Client: This site on an RNA-binding protein from Cupriavidus mixes exposed aromatic rings and backbone groups with charges of both signs. How can a minibinder cover the greasy parts while satisfying the polar ones?

The target is: MSRLMLTNVDPDATDDDIHAFLRKYGLPDSNILEHLEGDGSRPSVVLTYDDVDAETLHKFAERIHHMFWRGRELVADVMHDRFA

The starting binder is: MLEEIERELTEALYSINEAKVAVMELKDEAEELGIEEDAKELEEIIEMLKKIRKILFKAYKEVRAEQ

Computed backbone of the complex, before any changes:
């Protein structure tokens, strides 16, 4: 289980819009997509991938980090997973 | 018109997204084949694309701020 955090996402983008964007650049659809409220000016989403390891997800994050999408510059980071 | 300039900058920025991904895929292939000199050149191109994106996005923000 690995988690990707996208920051500065267009608040009008739907879950389907987000998955379509990521799919276009070769990222699989996430198993879970959660919205983080923050202060509302820089919306964030956390995408949980059951079948993608952290190294592979890091390569995807590098691919999309700072991409222009829907008027904004995305920030992409891989979140730490907790392994026993 | 500022609106047309914004549209052109948007199209350029999306084109940069696609170019960067394509070059990253080429670099991965070069590394798999052991062609290290080509992989280094492709990384340089990726860095140039990142710099171009920063310049274009700065212009995009300036045009947006004037509307």

Consultant: Every structure and outcome here is computed rather than measured. Residues belong to the binder unless I assign them to the target.

Client: Tyr14 touches target Phe68, Trp69 and Arg70, Glu18 pairs with target Lys24, and Arg53 holds target His66 and Glu73. Does Y14L+E18Q+R53T weaken or strengthen binding?

Consultant: It weakens predicted binding greatly. Leu14 keeps only target Phe68, Gln18 has no steady partner, and Thr53 merely grazes target His66. Losing packing, backbone hydrogen bonds and salt bridges together probably explains it.

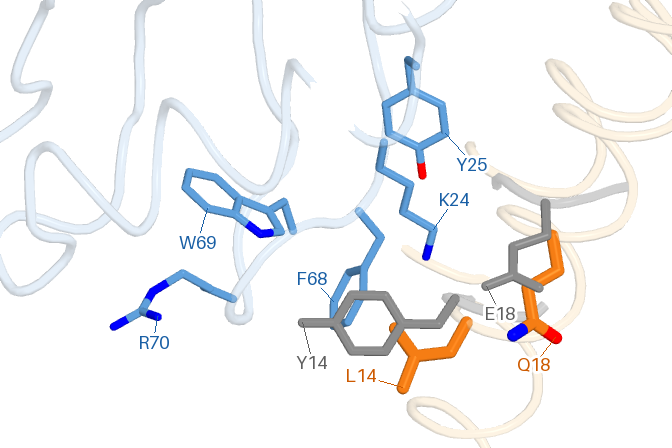
Y14L+E18Q beside target Lys24, Phe68, Trp69 and Arg70, with old side chains gray, new ones orange and target residues blue. Throughout, dashed lines are the polar contacts of just the one model drawn; a bond that most other predictions lack is treated as absent in the text.

Client: Glu25 brushes target Arg63, while Lys27, Leu33 and Lys50 make no lasting contact. Could E25D+K27R+L33S+K50E weaken the interaction?

Consultant: Unlikely; it is predicted to strengthen it, and this variant becomes the incumbent, the design that edits build on. Asp25 and Arg27 form salt bridges with target Arg63 and Glu62, and Glu50 hydrogen-bonds to target His66. Complementary polar pairing probably helps, though no edit earns individual credit.

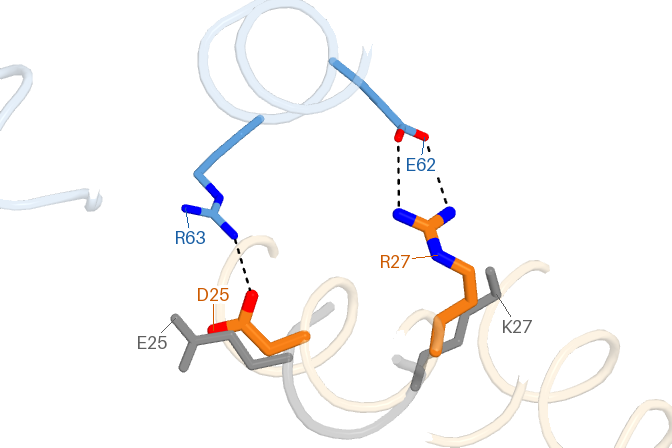
E25D+K27R beside target Glu62 and Arg63.

Client: Asn17 lies against target Tyr25 and Met67 and bonds to the target's Phe68 backbone. Glu18 contacts target Lys24 and Tyr25, and Asp25 target Arg63. If N17H+E18S+D25N were made, would binding suffer?

Consultant: Yes, predicted binding would suffer badly. His17 bonds to the target's Arg63 backbone instead, Ser18 disengages, and Asn25 trades a salt bridge for a hydrogen bond. Tyr14 also loses target Trp69 and Arg70, suggesting that the disturbance spreads along the helix.

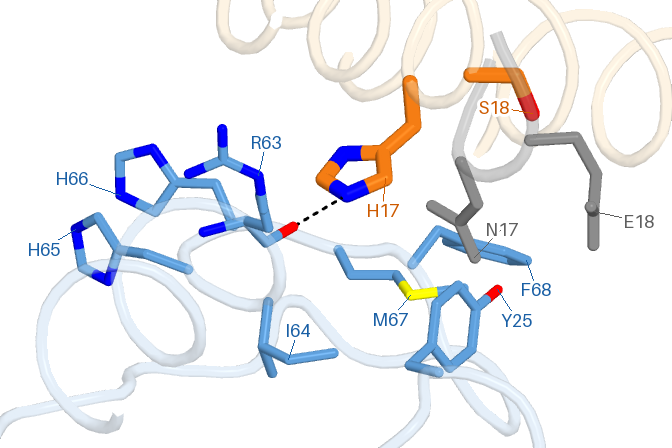
N17H+E18S beside target Tyr25, Arg63, Met67 and Phe68.

Client: Glu18 touches target Lys24 and Tyr25; Met1 and Lys54 have no steady partners. Tag M1S+E18N+K54R as better, worse or a tie.

Consultant: Better in the predictions, making it the incumbent. Asn18 gives up the salt bridge but still hydrogen-bonds to target Tyr25, as Asn17 now does too. Ser1 and Arg54 stay unengaged, so a shorter polar side chain at 18 is the plausible, though unisolated, cause.

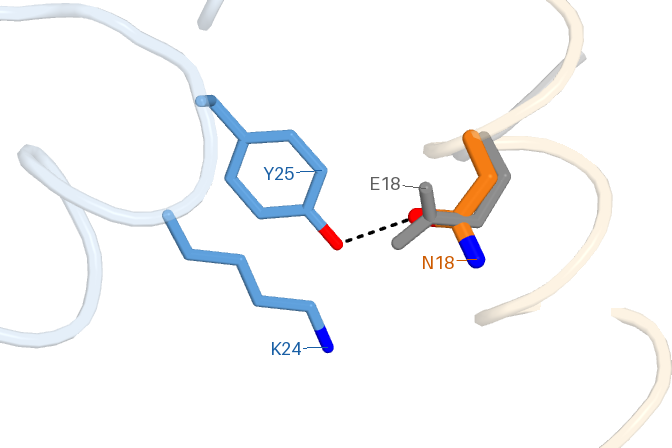
E18N beside target Lys24 and Tyr25.

Client: Asn17 bonds to target Tyr25 and Phe68, Asp25 pairs with target Arg63, and Asp28 skims target Lys59. Is N17D+D25Y+D28H going to bind worse?

Consultant: Yes, far worse by prediction, with no reliable bound arrangement. Aspartate lacks asparagine's hydrogen-bond donor and tyrosine cannot form a salt bridge; either could matter.

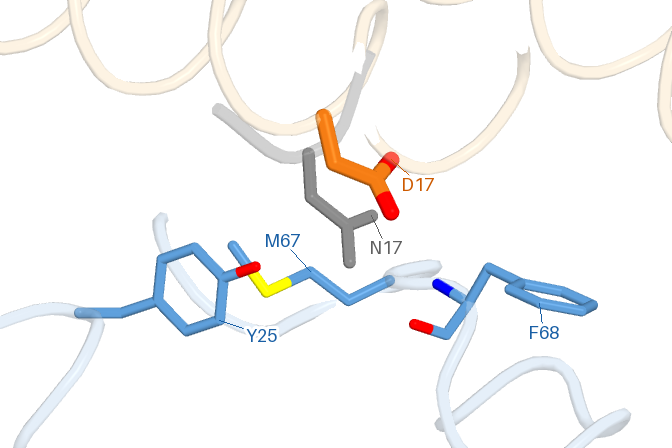
N17D laid onto the incumbent's pose, beside target Tyr25, Met67 and Phe68.

Client: Asn18 and Val21 meet target Tyr25, Arg27 target Glu62, and Arg53 target His66 and Glu73. Does N18Q+V21I+R27Y+R53E weaken or strengthen binding?

Consultant: It sharply weakens modelled binding, leaving the binder's placement uncertain. Both arginine salt bridges become impossible, and Glu53 might repel target Glu73.

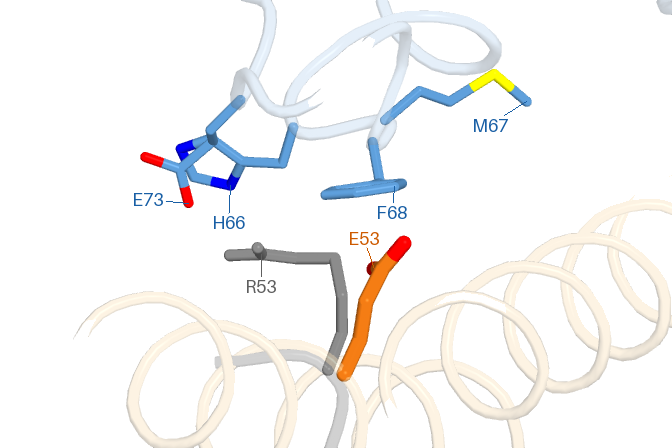
R53E laid onto the incumbent's pose, beside target His66 and Glu73.

Client: Asn17 bonds to target Tyr25 and Phe68, Lys20 grazes target His65, Glu50 bonds to target His66, and Phe57 covers target Phe68, Arg72 and Glu73. Could N17Y+K20M+E50Q+F57V weaken the interaction?

Consultant: Yes, a large loss is predicted. No trustworthy pose emerges, but tyrosine may crowd position 17 while valine underfills 57.

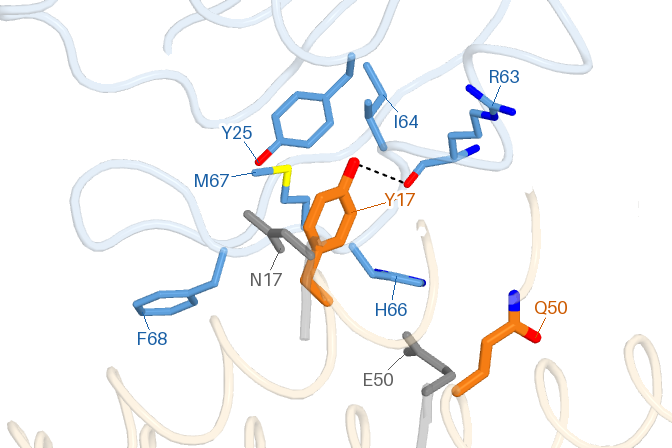
N17Y+E50Q beside target Tyr25, His66 and Phe68.

Client: Lys20 grazes target His65, Glu43 sits near the like-charged target Glu62, and Glu11 and Glu29 lack partners. With E11K+K20I+E29L+E43Q, would binding suffer?

Consultant: Yes, it is expected to suffer. None of the new residues engages the target, while Glu50 loses its bond to target His66 and Arg53 its bridge to target Glu73. These indirect losses may outweigh any relief of repulsion.

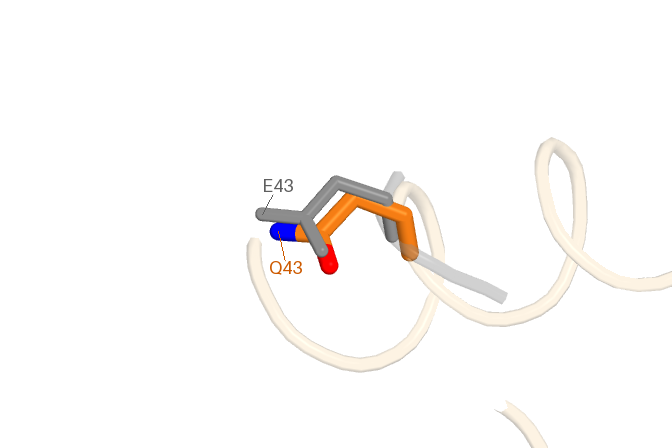
E43Q, with no target residue close enough to draw.

Client: Asn18 bonds to target Tyr25; Ala19, Glu31 and Lys58 make no steady contact. Is N18D+A19D+E31R+K58I better, worse or a tie?

Consultant: A predicted tie, so the incumbent stays. Asp18 keeps the bond to target Tyr25, although Asn17 loses its own. The other edits remain out of contact, probably explaining their tolerance.

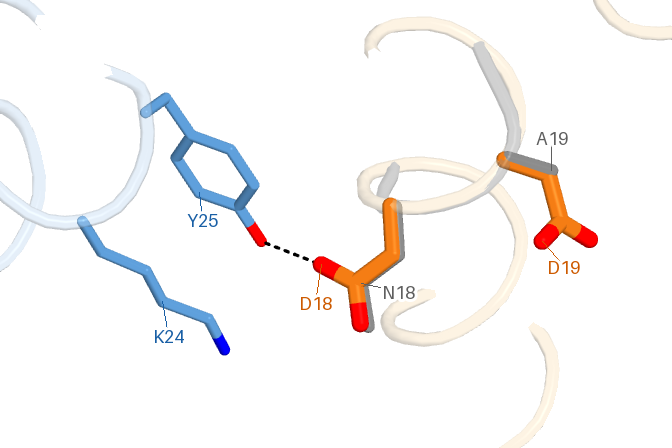
N18D+A19D beside target Lys24 and Tyr25.

Client: Thr10, Asn17 and Phe57 all touch target Phe68. Is T10M+N17F+F57H going to bind worse?

Consultant: Yes, much worse as computed, without a dependable pose. Phenylalanine at 17 adds bulk and cannot make the amide's hydrogen bonds, though the other edits may contribute.

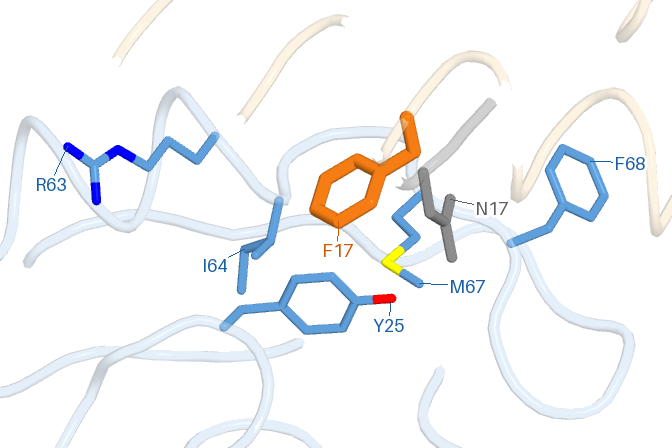
N17F beside target Tyr25, Met67 and Phe68.

Client: Tyr14 and Tyr60 both rest against target Phe68, and Glu50 bonds to target His66. Does Y14A+E50L+Y60A weaken or strengthen binding?

Consultant: It weakens predicted binding severely. Ala14 only brushes target Tyr25, while Leu50 and Ala60 lose contact. Lys20 gains hydrogen bonds to the target backbone, apparently too little compensation.

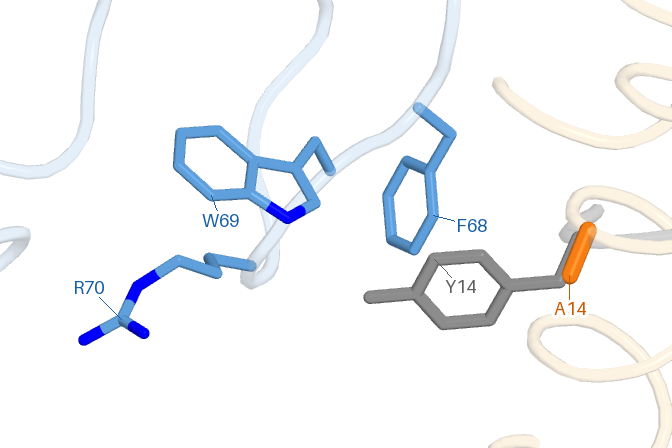
Y14A beside target Phe68, Trp69 and Arg70.

Client: Leu13 and Phe57 contact target Phe68, Val21 target Tyr25 and Arg63, and Glu50 target His66. Could L13I+V21Y+E50D+F57M weaken the interaction?

Consultant: Yes, the modelled interaction is far weaker, with no convincing placement. Tyrosine may be too large for valine's space, but that is conjecture.

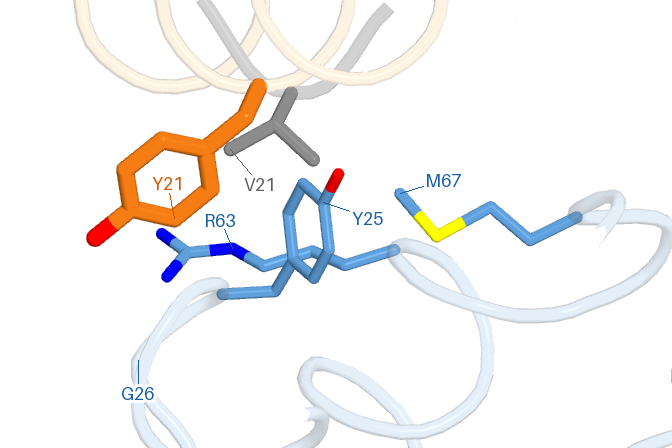
V21Y beside target Tyr25, Arg63 and Met67.

Client: Thr10 touches target Phe68, Asn18 bonds to target Tyr25, and Leu42 has no target partner. If T10V+N18D+L42F were made, would binding suffer?

Consultant: No, it is predicted to hold steady, and the incumbent remains. Val10, similar in shape to threonine, preserves the packing. Asp18 keeps target Tyr25 and bridges to target Lys24, while Asn17 loses its bond to that tyrosine, which again seems dispensable.

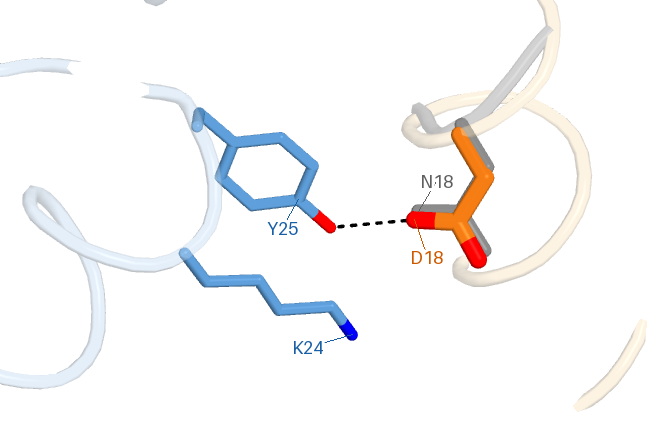
N18D beside target Lys24 and Tyr25.

Client: Leu13 touches target Phe68, Tyr14 target Phe68, Trp69 and Arg70, Arg27 target Glu62, and Glu50 target His66. Tag L13A+Y14F+R27L+E50Q as better, worse or a tie.

Consultant: Worse, by a wide predicted margin. The binder shifts, Phe14 moves to target Tyr25 and Met67, and Leu27 and Gln50 disengage. Tyrosine's hydroxyl may help set the alignment, but this variant does not isolate it.

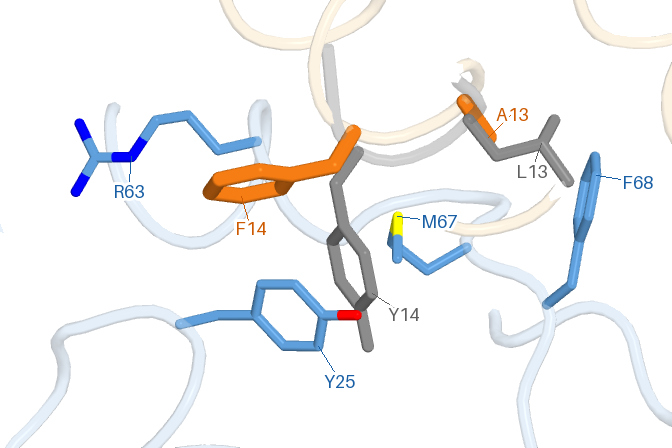
Y14F+L13A, with the old binder laid onto the new pose, beside target Tyr25, Met67 and Phe68.

Client: Leu13 and Tyr60 lie against target Phe68, and Asn18 bonds to target Tyr25. Is L13Y+N18Q+Y60M going to bind worse?

Consultant: Yes, far worse in the predictions, and the pose is unresolved. Enlarging 13 while removing the ring at 60 may spoil the fit around target Phe68.

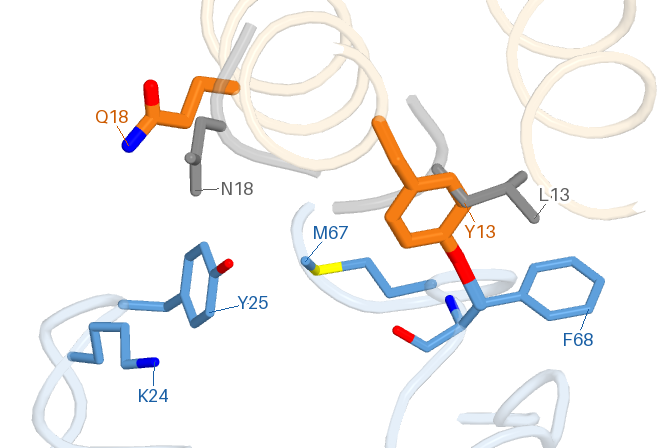
L13Y+N18Q beside target Lys24, Tyr25 and Phe68.

Client: Tyr14 contacts target Phe68, Trp69 and Arg70, Met24 lies across target Glu62 and Arg63, and Asp25 pairs with that Arg63. Does Y14I+M24D+D25E weaken or strengthen binding?

Consultant: It greatly weakens computed binding. Asp24 takes over the salt bridge, but Ile14 and Glu25 scarcely reach the target, and Arg27 and Glu50 lose their pairings. Relocating a bridge seemingly cannot offset those losses.

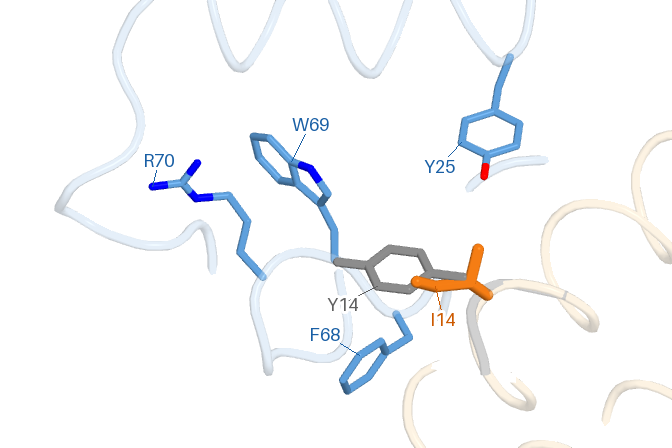
Y14I beside target Tyr25, Phe68, Trp69 and Arg70.

Client: Tyr14 holds target Phe68, Trp69 and Arg70, Glu50 target His66, and Arg53 target His66 and Glu73. Could Y14R+E50N+R53Q weaken the interaction?

Consultant: Yes, a steep decline is expected. Arg14 retains only target Phe68, Asn50 disengages, and Gln53 keeps target His66 without the bridge to target Glu73. These partial substitutes probably preserve too little.

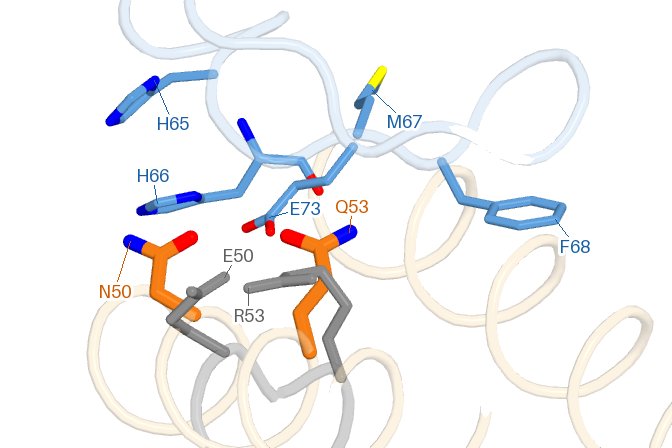
R53Q+E50N beside target His66 and Glu73.

Client: Which design is best overall?

Consultant: The incumbent carrying E25D+K27R+L33S+K50E and M1S+E18N+K54R, predicted to bind far better than the start, with a confidently modelled interface.

Its sequence is: SLEEIERELTEALYSINNAKVAVMDLRDEAEESGIEEDAKELEEIIEMLEKIRRILFKAYKEVRAEQ

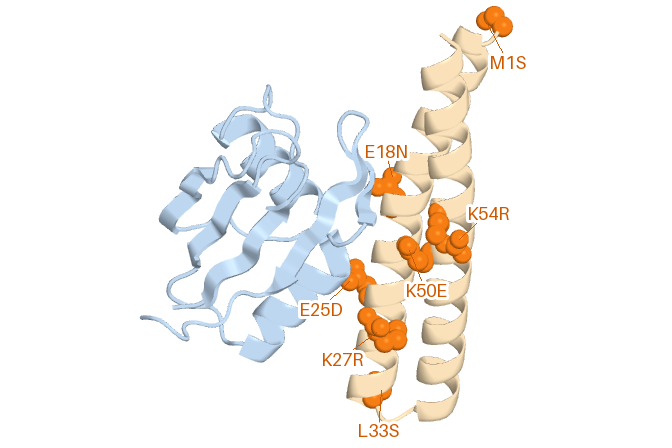
The final complex, with the target pale blue, the binder pale orange and side chains that differ from the start as orange spheres.

Client: What does this target want from a binder?

Consultant: The predictions favor surrounding target Phe68 with Leu13, the aromatic Tyr14, Phe57 and Tyr60, and threonine or valine at 10. They favor hydrogen bonds to the target backbone from Tyr14, Asn17 and Arg53, and asparagine or aspartate at 18 facing target Tyr25. Val21 and Met24 supply nonpolar packing, while Asp25, Arg27, Glu50 and Arg53 complement target Arg63, Glu62, His66 and Glu73, respectively.

Because edits come in groups, individual preferences remain inferences. Still, the predictions argue against replacing Tyr14 or Asn17, enlarging Val21, giving up Phe57 or Tyr60, or removing the positive charge at 53.